The surface this binder covers on its target, a phosphoesterase from Bacillota, is the edge of a β-sheet and the loops beside it. An exposed strand offers backbone hydrogen bonds to a partner, and around it acidic and basic side chains mingle with a few isoleucines.

The target sequence is: MRLGVISDTHGVLRDEVIKNLEGCDYIIHAGDVGGEEIIKRLDKIARTFVVRGNNDGDSWGIKLPYYKEIEMDETLIYVVHKKDDIPSELREVDLVIYGHSHKYSEERIDNIIYLNPGSCGRKRFSLPLTMAIVDINIDRIDIRKIDIEG

The starting binder, a 72-residue miniprotein, is: MSVYRYIFEIEGKEYTVYMPDRGDGTRQPLKVGDKTLEVVLVGDRLNVTVTTPDGYTSTYRKVPPLKVEKVR

Backbone model:
């Protein structure tokens, strides 16, 4: 099971991002999408799970869930935009995916992996553009950070 | 103070880590060649994260130890 994990596109979906998402079984977008057309384009590549970011307040964006729980091959995934909105108690969650800060982060706390794929959309500040590819197998999670050349 | 030796296997290769106790959540780093491993005790099993020089990570969960022995 291969997941393309992105966040904070802010209305920009780069060709290099699309290329790295090709062949994924699913796409996870951790919010701040910046336009419904982004979701439609991602859905043409693979089934896309999207959560609402702070800037997704338009008529299409208010329909997005604030969080998503996804189970893949006995791996339980929790997706939310802001790190501060992660529940203090996560029962049997293996992987938390979040965004907002635009900074790639991969932490392991109490047998849970906390992944922020960073931002892959509009280049702002001096922060690099990144995404992640996550391969999920029985009792194995592989994570690859991908630097986007913007 | 007690020290426990854990012997385990990842993809056909055997590894040894020394744990200062057997408490749940005890973690120990291990460097083997150009790889970095972080070994975390979870009940009677191990969660092992392998990081390669390029930053690629693989987390193996529920790894049964081949042997556990008190060495101090």
């Amino acid at each position: 099971m291969r997941l393309g994990v992105i966040s904070d596109t802010h209305g920009v979906l780069r060709d290099e991002v699309i290329k790295n998402l090709e062949g994924c079984d699913y796409i996870i977008h951790a919010g701040d999408v910046g336009g419904e057309e982004i979701i439609k384009r991602l859905d043409k590549i693979a089934r896309t799970f999207v959560v609402r970011g702070n800037n997704d307040g338009d008529s299409w964006g208010i329909k997005l869930p604030y969080y998503k729980e996804i189970e893949m091959d006995e791996t339980l995934i929790y997706v939310v935009h802001k790190k501060d909105d992660i529940p203090s108690e996560l029962r049997e969650v293996d992987l938390v995916i979040y965004g907002h800060s635009h900074k790639y982060s991969e932490e392991r706390i109490d047998n849970i992996i906390y992944l922020n794929p960073g931002s892959c959309g509009r280049k702002r500040f001096s922060l690099p553009l990144t995404m992640a590819i996550v391969d999920i197998n029985i009792d194995r999670i592989d994570i690859r950070k991908i630097d986007i050349e913007g | 103070m007690s020290v426990y030796r854990y012997i385990f296997e990842i993809e056909g290769k055997e590894y040894t880590v020394y744990m200062p106790d057997r408490g749940d959540g005890t973690r120990q780093p291990l460097k083997v060649g150009d790889k970095t491993l972080e070994v975390v005790l979870v009940g009677d099993r191990l969660n092992v994260t392998v990081t390669t020089p390029d930053g690629y990570t693989s987390t193996y969960r529920k790894v049964p130890p081949l042997k556990v022995e008190k060495v101090r």

Every structure here is predicted, and every binding outcome is computed, with nothing measured. Each design is made from and compared with the best so far, called the reference. All mutations are in the binder, and every target residue mentioned has a number above 72.

At the start, the binder's sixth strand pairs with the target's edge, Thr57 bonding backbone to backbone with Ile143, and Thr59 with Ile141. In the following loop, Arg61 extends the pairing to target Asp139 and forms a salt bridge with Asp94.

For the first design, Tyr56→Lys, Thr57→Ser, Arg61→Lys and Val71→Ile, weaker binding is computed. In the reference, Tyr56 rests against target Asp142, Ile143 and Arg144, Thr57 hydrogen-bonds to Glu106 and Arg108, and Arg61 reaches Thr75 as well as Asp94. Val71 has no lasting contact. The variant cannot be placed reliably, so its contacts are unknown, though a lysine beside Arg144 could trade aromatic packing for charge repulsion.

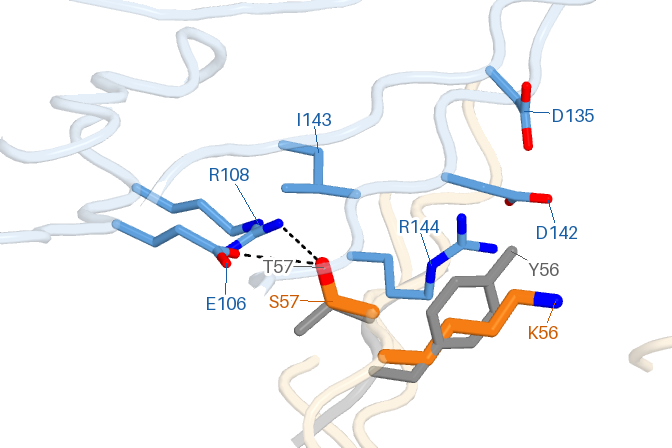
Thr57→Ser and Tyr56→Lys near target Glu106, Arg108, Asp142 and Arg144, with old side chains gray, new ones orange and target residues blue. Each close-up shows one of several predicted models, with close polar atoms joined by dashes; only those that persist from model to model count as bonds in the text.

The design carrying Tyr56→Leu and Arg61→Glu is predicted to destabilize binding. Again no trustworthy arrangement emerges. Glutamate puts a negative charge where arginine meets two target aspartates, Asp94 and Asp139, so repulsion is plausible, but the missing tyrosine ring may also contribute.

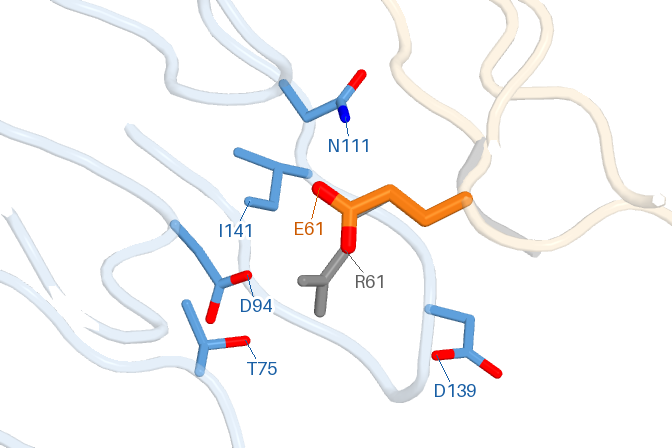
Arg61→Glu, laid onto the reference's pose, near target Thr75, Asp94 and Asp139.

Predicted affinity improves with Arg27→Ser, Glu38→Leu, Val40→Ala and Thr57→Ser. Serine retains threonine's hydroxyl and its bonds to target Glu106 and Arg108, along with the backbone pairing. Position 27 gives up a faint contact with Arg108 and Asp110, position 38 has no steady partner, and position 40 still grazes Asn111. Elsewhere, binder Gly55 gains a backbone bond to Lys145, while Tyr56 leaves Ile143. Longer strand pairing may explain the gain, though no single mutation can claim it. This design becomes the reference.

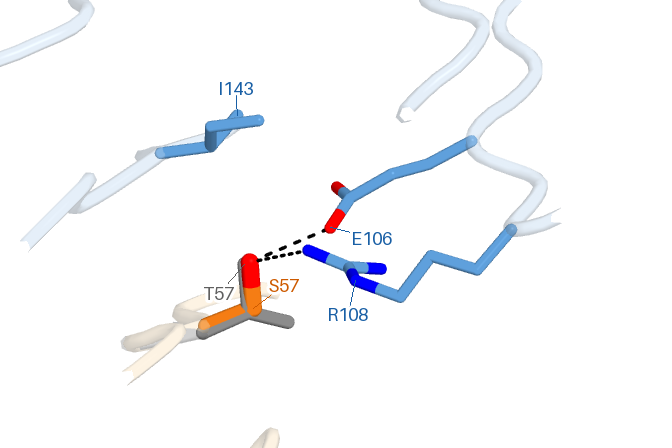
Thr57→Ser with target Glu106, Arg108 and Ile143.

After Leu30→Phe, Ala40→Val, Arg61→Lys and Lys67→Asn, the binder is expected to hold the target about as tightly as the reference does. Lysine, also long and positive, preserves the salt bridge to target Asp94 and the contacts with Asp139. Val40 brushes Asp110 and Asn111, and positions 30 and 67 make no lasting contact. The bond from Gly55 to Lys145 disappears without evident net cost. The reference stays.

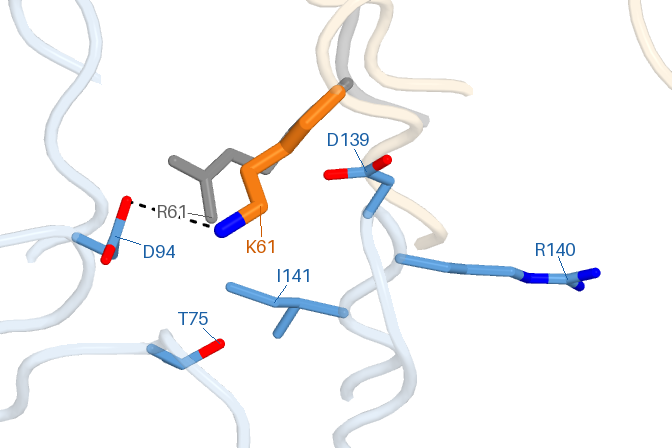
Arg61→Lys with target Thr75, Asp94 and Asp139.

For Ala40→Tyr, Asn47→Leu, Ser57→Glu and Thr59→Leu, the predicted binding outlook is strongly negative. In the reference, Ser57 and Thr59 both hydrogen-bond to target Arg108, and Thr59 also lies against Ile113, while positions 40 and 47 only skim Asn111. The variant has no dependable placement. Removing both hydroxyls from the pairing strand and bringing an acid near Glu106 are plausible causes.

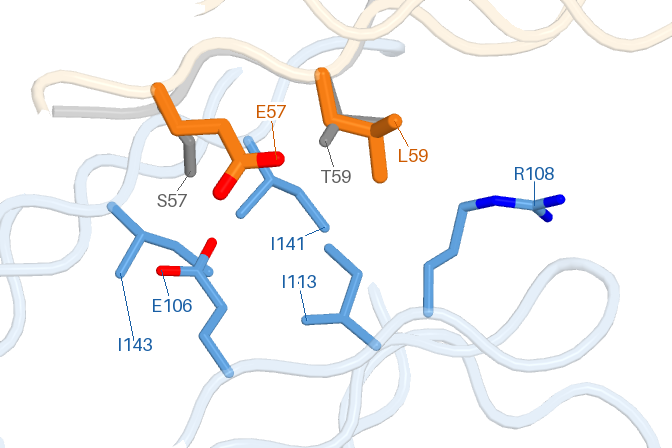
Thr59→Leu and Ser57→Glu with target Glu106, Arg108 and Ile113.

Ser2→Glu, Gly23→Glu, Tyr56→Val and Arg61→Lys together give weaker computed binding. The new glutamates sit in loops without steady partners, and Lys61 again keeps hold of target Asp94 and Asp139. Valine, however, reaches only Arg144, where tyrosine also covers Asp142. The Gly55 backbone bond and the salt bridge from binder Lys62 to Asp139 are lost too. Since Lys61 has already appeared in a neutral design, the smaller side chain at 56 is a likelier suspect.

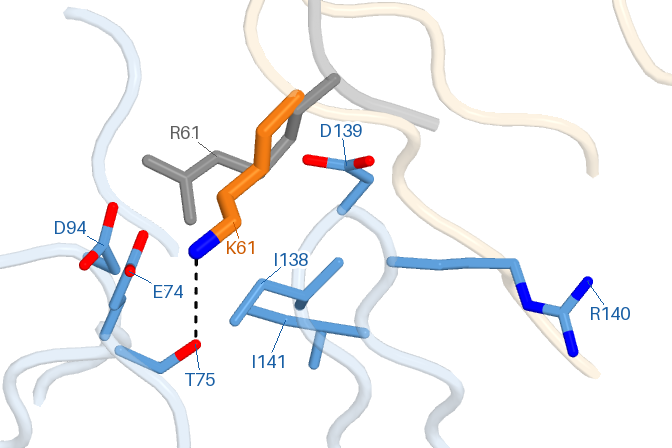
Arg61→Lys among target Thr75, Asp94, Asp139 and Arg140.

The pair Leu37→Phe and Val42→Ala, both in the fourth strand, is predicted to stabilize binding. Position 37 has no regular target contact before or after, and Ala42 merely grazes target Asn111, against which valine packs. The gains are at their neighbours: Leu38 now leans on Arg108, and the backbone of Leu41 hydrogen-bonds to Asn111. The strand may be settling more closely against the target. Both mutations are carried forward.

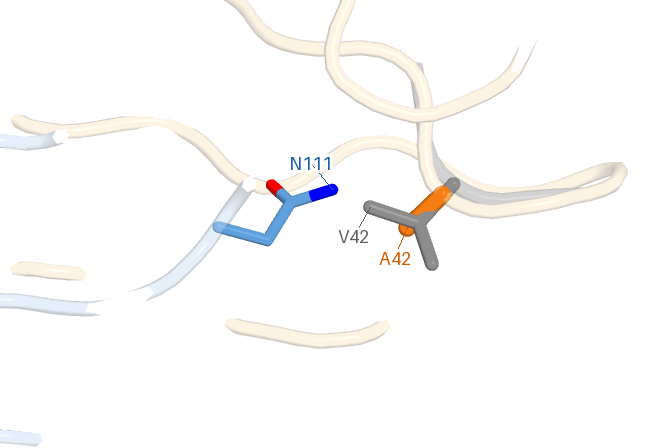
Val42→Ala beside target Asn111.

Predicted affinity is unaltered by Asp24→Glu and Leu46→Ile. The longer acid at loop position 24 just reaches target Asn111, while position 46 stays out of the interface. Binder Ser58 gains a hydrogen bond to Arg140 as Tyr60 loses its own, and Arg61 bonds to the backbone of Asn137 and Ile138 as Lys62 releases Asp139. These exchanges seem to cancel, and neither mutation is kept.

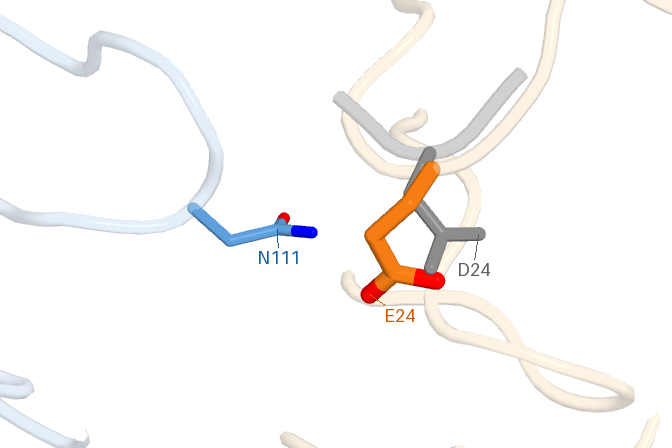
Asp24→Glu beside target Asn111.

After Glu11→Ser, Gly55→Trp, Tyr60→Leu and Arg61→Tyr, the modelled hold is far looser than the reference's. No reliable complex is available to inspect, but serine cannot replace Glu11's salt bridge to target Arg140, leucine lacks the hydroxyl of Tyr60, which bonds to that same arginine, and tyrosine offers Asp94 no positive charge. Tryptophan may also crowd the pairing strand at position 55.

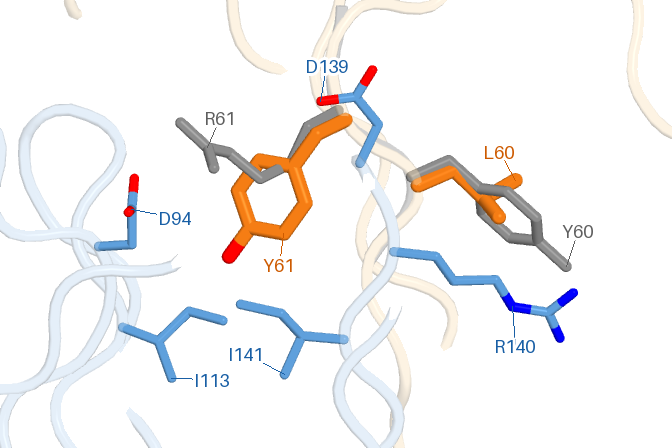
Arg61→Tyr and Tyr60→Leu, laid onto the reference's pose, near target Asp94, Asp139 and Arg140.

The predicted outlook for Ile7→Thr, Gly23→Glu, Asp24→Glu and Leu41→Val is positive. Glu24 hydrogen-bonds to target Asn111, a contact the shorter aspartate lacks. Val41 keeps the backbone bond to Asn111, and positions 7 and 23 have no steady partners. The exchanges around Arg140 and Asp139 repeat those of the neutral Asp24→Glu design, so the new bond is the more appealing explanation, although nothing isolates it. All four mutations enter the reference.

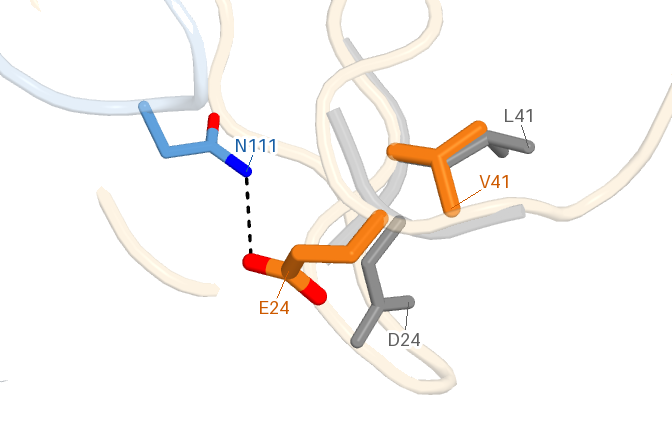
Leu41→Val and Asp24→Glu around target Asn111.

Tighter binding is computed for Leu30→Phe and Thr51→Ser, in the third and fifth strands. Neither position touches the target consistently before or after, so the contacts do not explain the gain. An effect on the binder's own fold is possible. This design becomes the reference.

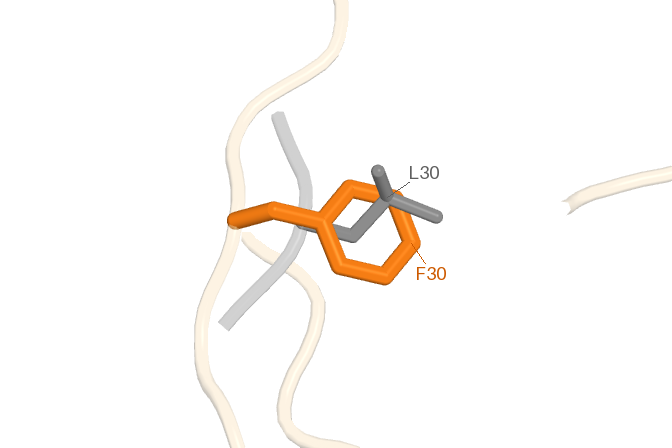
Leu30→Phe, with no target residue close enough to draw.

The design with Glu11→Asp, Tyr56→Glu, Ser57→Tyr and Ser58→Arg is predicted to destabilize binding severely. With no credible placement, only the old contacts offer clues. Ser57 bonds to target Glu106 and Arg108, and Ser58 to Arg140 and Asp142, in spaces that may not admit large side chains. Glu56 would put an acid beside Asp142, and the shorter Asp11 might struggle to reach Arg140.

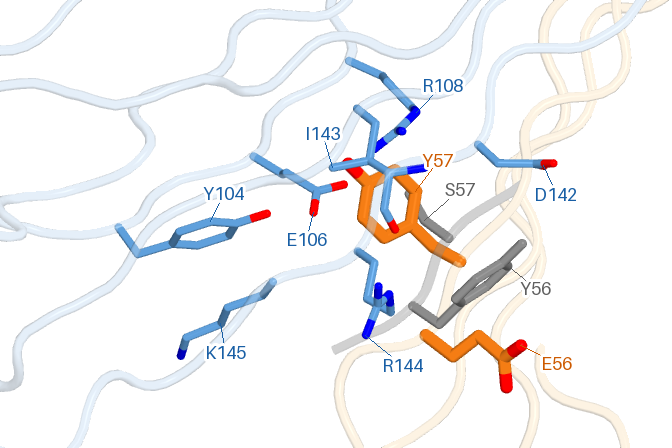
Ser57→Tyr and Tyr56→Glu, laid onto the reference's pose, near target Glu106, Arg108, Asp142 and Arg144.

Predicted affinity is compromised by Leu38→Val, Ala40→Leu, Ala42→Leu and Tyr60→Asn. Val38 loses leucine's packing against target Arg108, whereas Asn60 still lies against Arg140 and position 42 still skims Asn111. Leu40 presses on Asp110 and Asn111, but the hydrogen bonds to Asn111 from binder Glu24, Val41 and Asn47 vanish. Added bulk may be displacing these polar partners, and renewed contacts elsewhere, including the salt bridge from Lys62 to Asp139, apparently do not compensate.

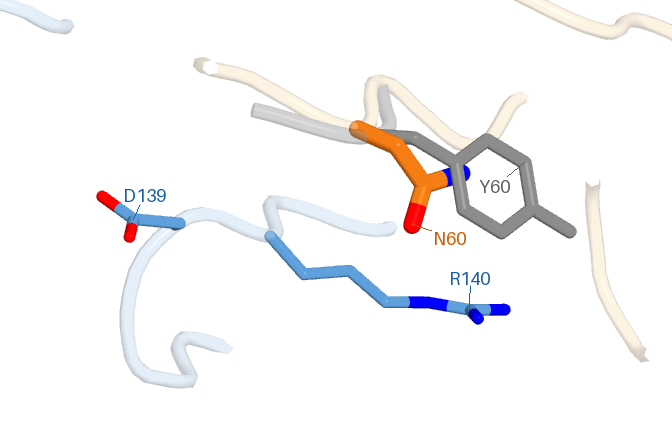
Tyr60→Asn with target Asp139 and Arg140.

After Thr49→Tyr, Tyr56→Leu, Thr59→Asn and Arg61→Trp, the binder is expected to hold on far more loosely. Both threonines' bonds to target Arg108 are gone: Tyr49 only brushes Glu106, and Asn59 bonds to Asp142, leaving Ile113 and Ile141. Trp61 rests on Arg140 in place of arginine's polar network. The whole binder shifts, with Leu56 now pairing with Lys145 and Ser58 with Ile143. The strand thus appears to slip by one residue, suggesting that side chains help set its alignment.

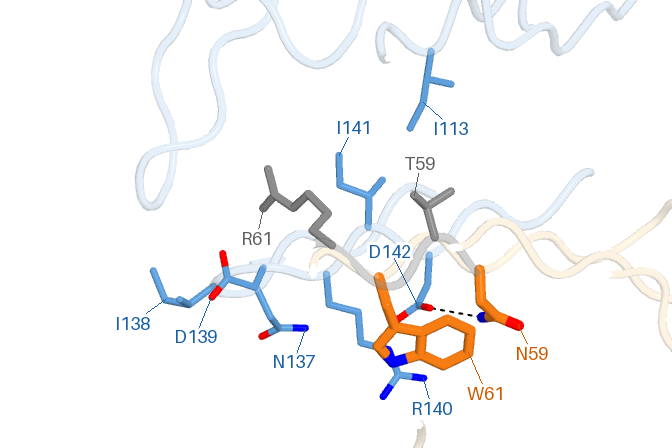
Arg61→Trp and Thr59→Asn with target Ile113, Asp139, Arg140 and Asp142.

For Ala40→Val and Arg61→Pro, the computed outlook is strongly negative. The reference's Arg61 engages target Thr75, Asp94, Ile141 and the loop from Asn137 to Asp139, whereas proline scarcely meets Asp139 and Arg140. Proline has neither a charge nor a backbone NH to donate, which probably accounts for much of the loss. Val40 only grazes Asp110 and Asn111, but may contribute, since Val41 and Asn47 lose their bonds to Asn111.

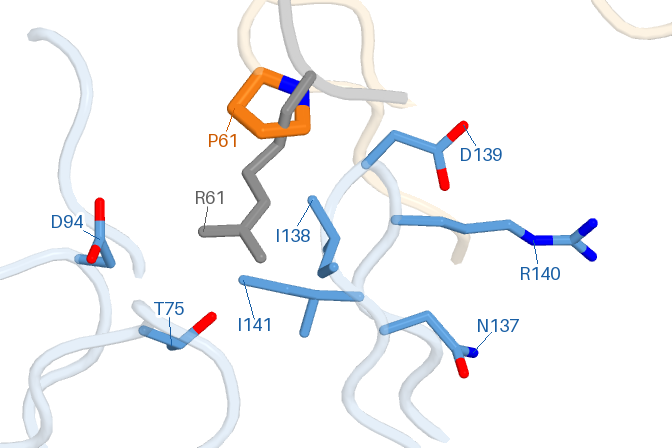
Arg61→Pro with target Thr75, Asp94, Asn137 and Asp139.

Glu24→Gln, Gly25→Gln, Ser57→Met and Ser58→Asn give much weaker computed binding. In the reference, Glu24 bonds to target Asn111 and Gly25 lightly touches the same loop, while the serines bond to Glu106, Arg108, Arg140 and Asp142. The variant's position is too uncertain to read new contacts. As with glutamate and tyrosine, a large residue at 57 accompanies a large loss, though always alongside other mutations.

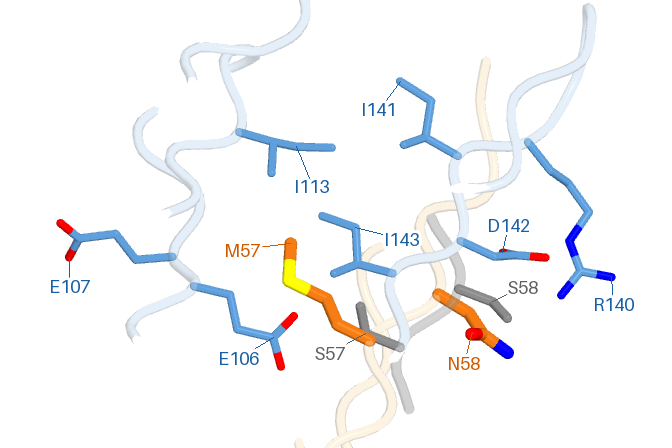
Ser57→Met and Ser58→Asn with target Glu106, Arg140 and Asp142.

The pair Ala40→Val and Lys67→Asn is predicted to destabilize binding. Valine packs against target Asn111, which alanine only brushes, and position 67 remains without a steady partner. Crowding is conceivable, but both mutations also appear in an earlier neutral design, so any penalty seems to depend on the surrounding sequence.

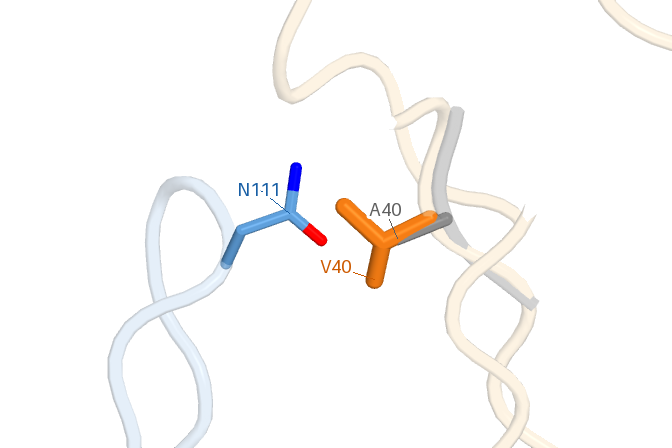
Ala40→Val beside target Asn111.

The best design overall is the one completed by Leu30→Phe and Thr51→Ser. It also carries Ile7→Thr, Gly23→Glu, Asp24→Glu, Arg27→Ser, Leu37→Phe, Glu38→Leu, Val40→Ala, Leu41→Val, Val42→Ala and Thr57→Ser. It is predicted to bind far better than the start, with a confidently modelled interface.

Its sequence is: MSVYRYTFEIEGKEYTVYMPDREEGTSQPFKVGDKTFLVAVAGDRLNVTVSTPDGYSSTYRKVPPLKVEKVR

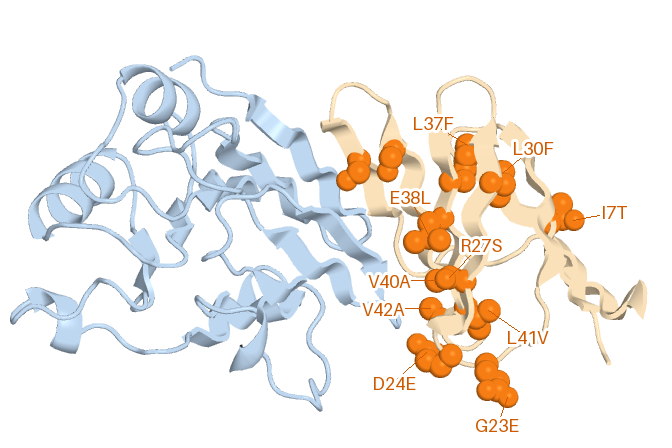
The whole final complex, with the target pale blue, the binder pale orange and side chains that differ from the start as orange spheres.

Against this target, the predictions favor a binder whose positions 55, 57, 59 and 61 pair with the backbone of Lys145, Ile143, Ile141 and Asp139. Small hydroxyl side chains at 49, 57, 58 and 59 suit the target's charged Glu106, Arg108, Arg140 and Asp142. Tyrosines at 56 and 60 supply packing, and Glu11 offers Arg140 an opposite charge. Position 61 favors a long, positive side chain facing Asp94, with arginine retained and lysine tolerated in one design.

Beside that strand, the models favor Leu38 against target Arg108, alanines at 40 and 42, and hydrogen bonds to Asn111 from Glu24, Asn47 and the backbone at 41. They disfavor bulk at 57 to 59, crowding around Asn111, loss of the ring at 56, and an acid, an aromatic residue or proline at 61. Because the mutations come in groups, each preference for a single position remains an inference.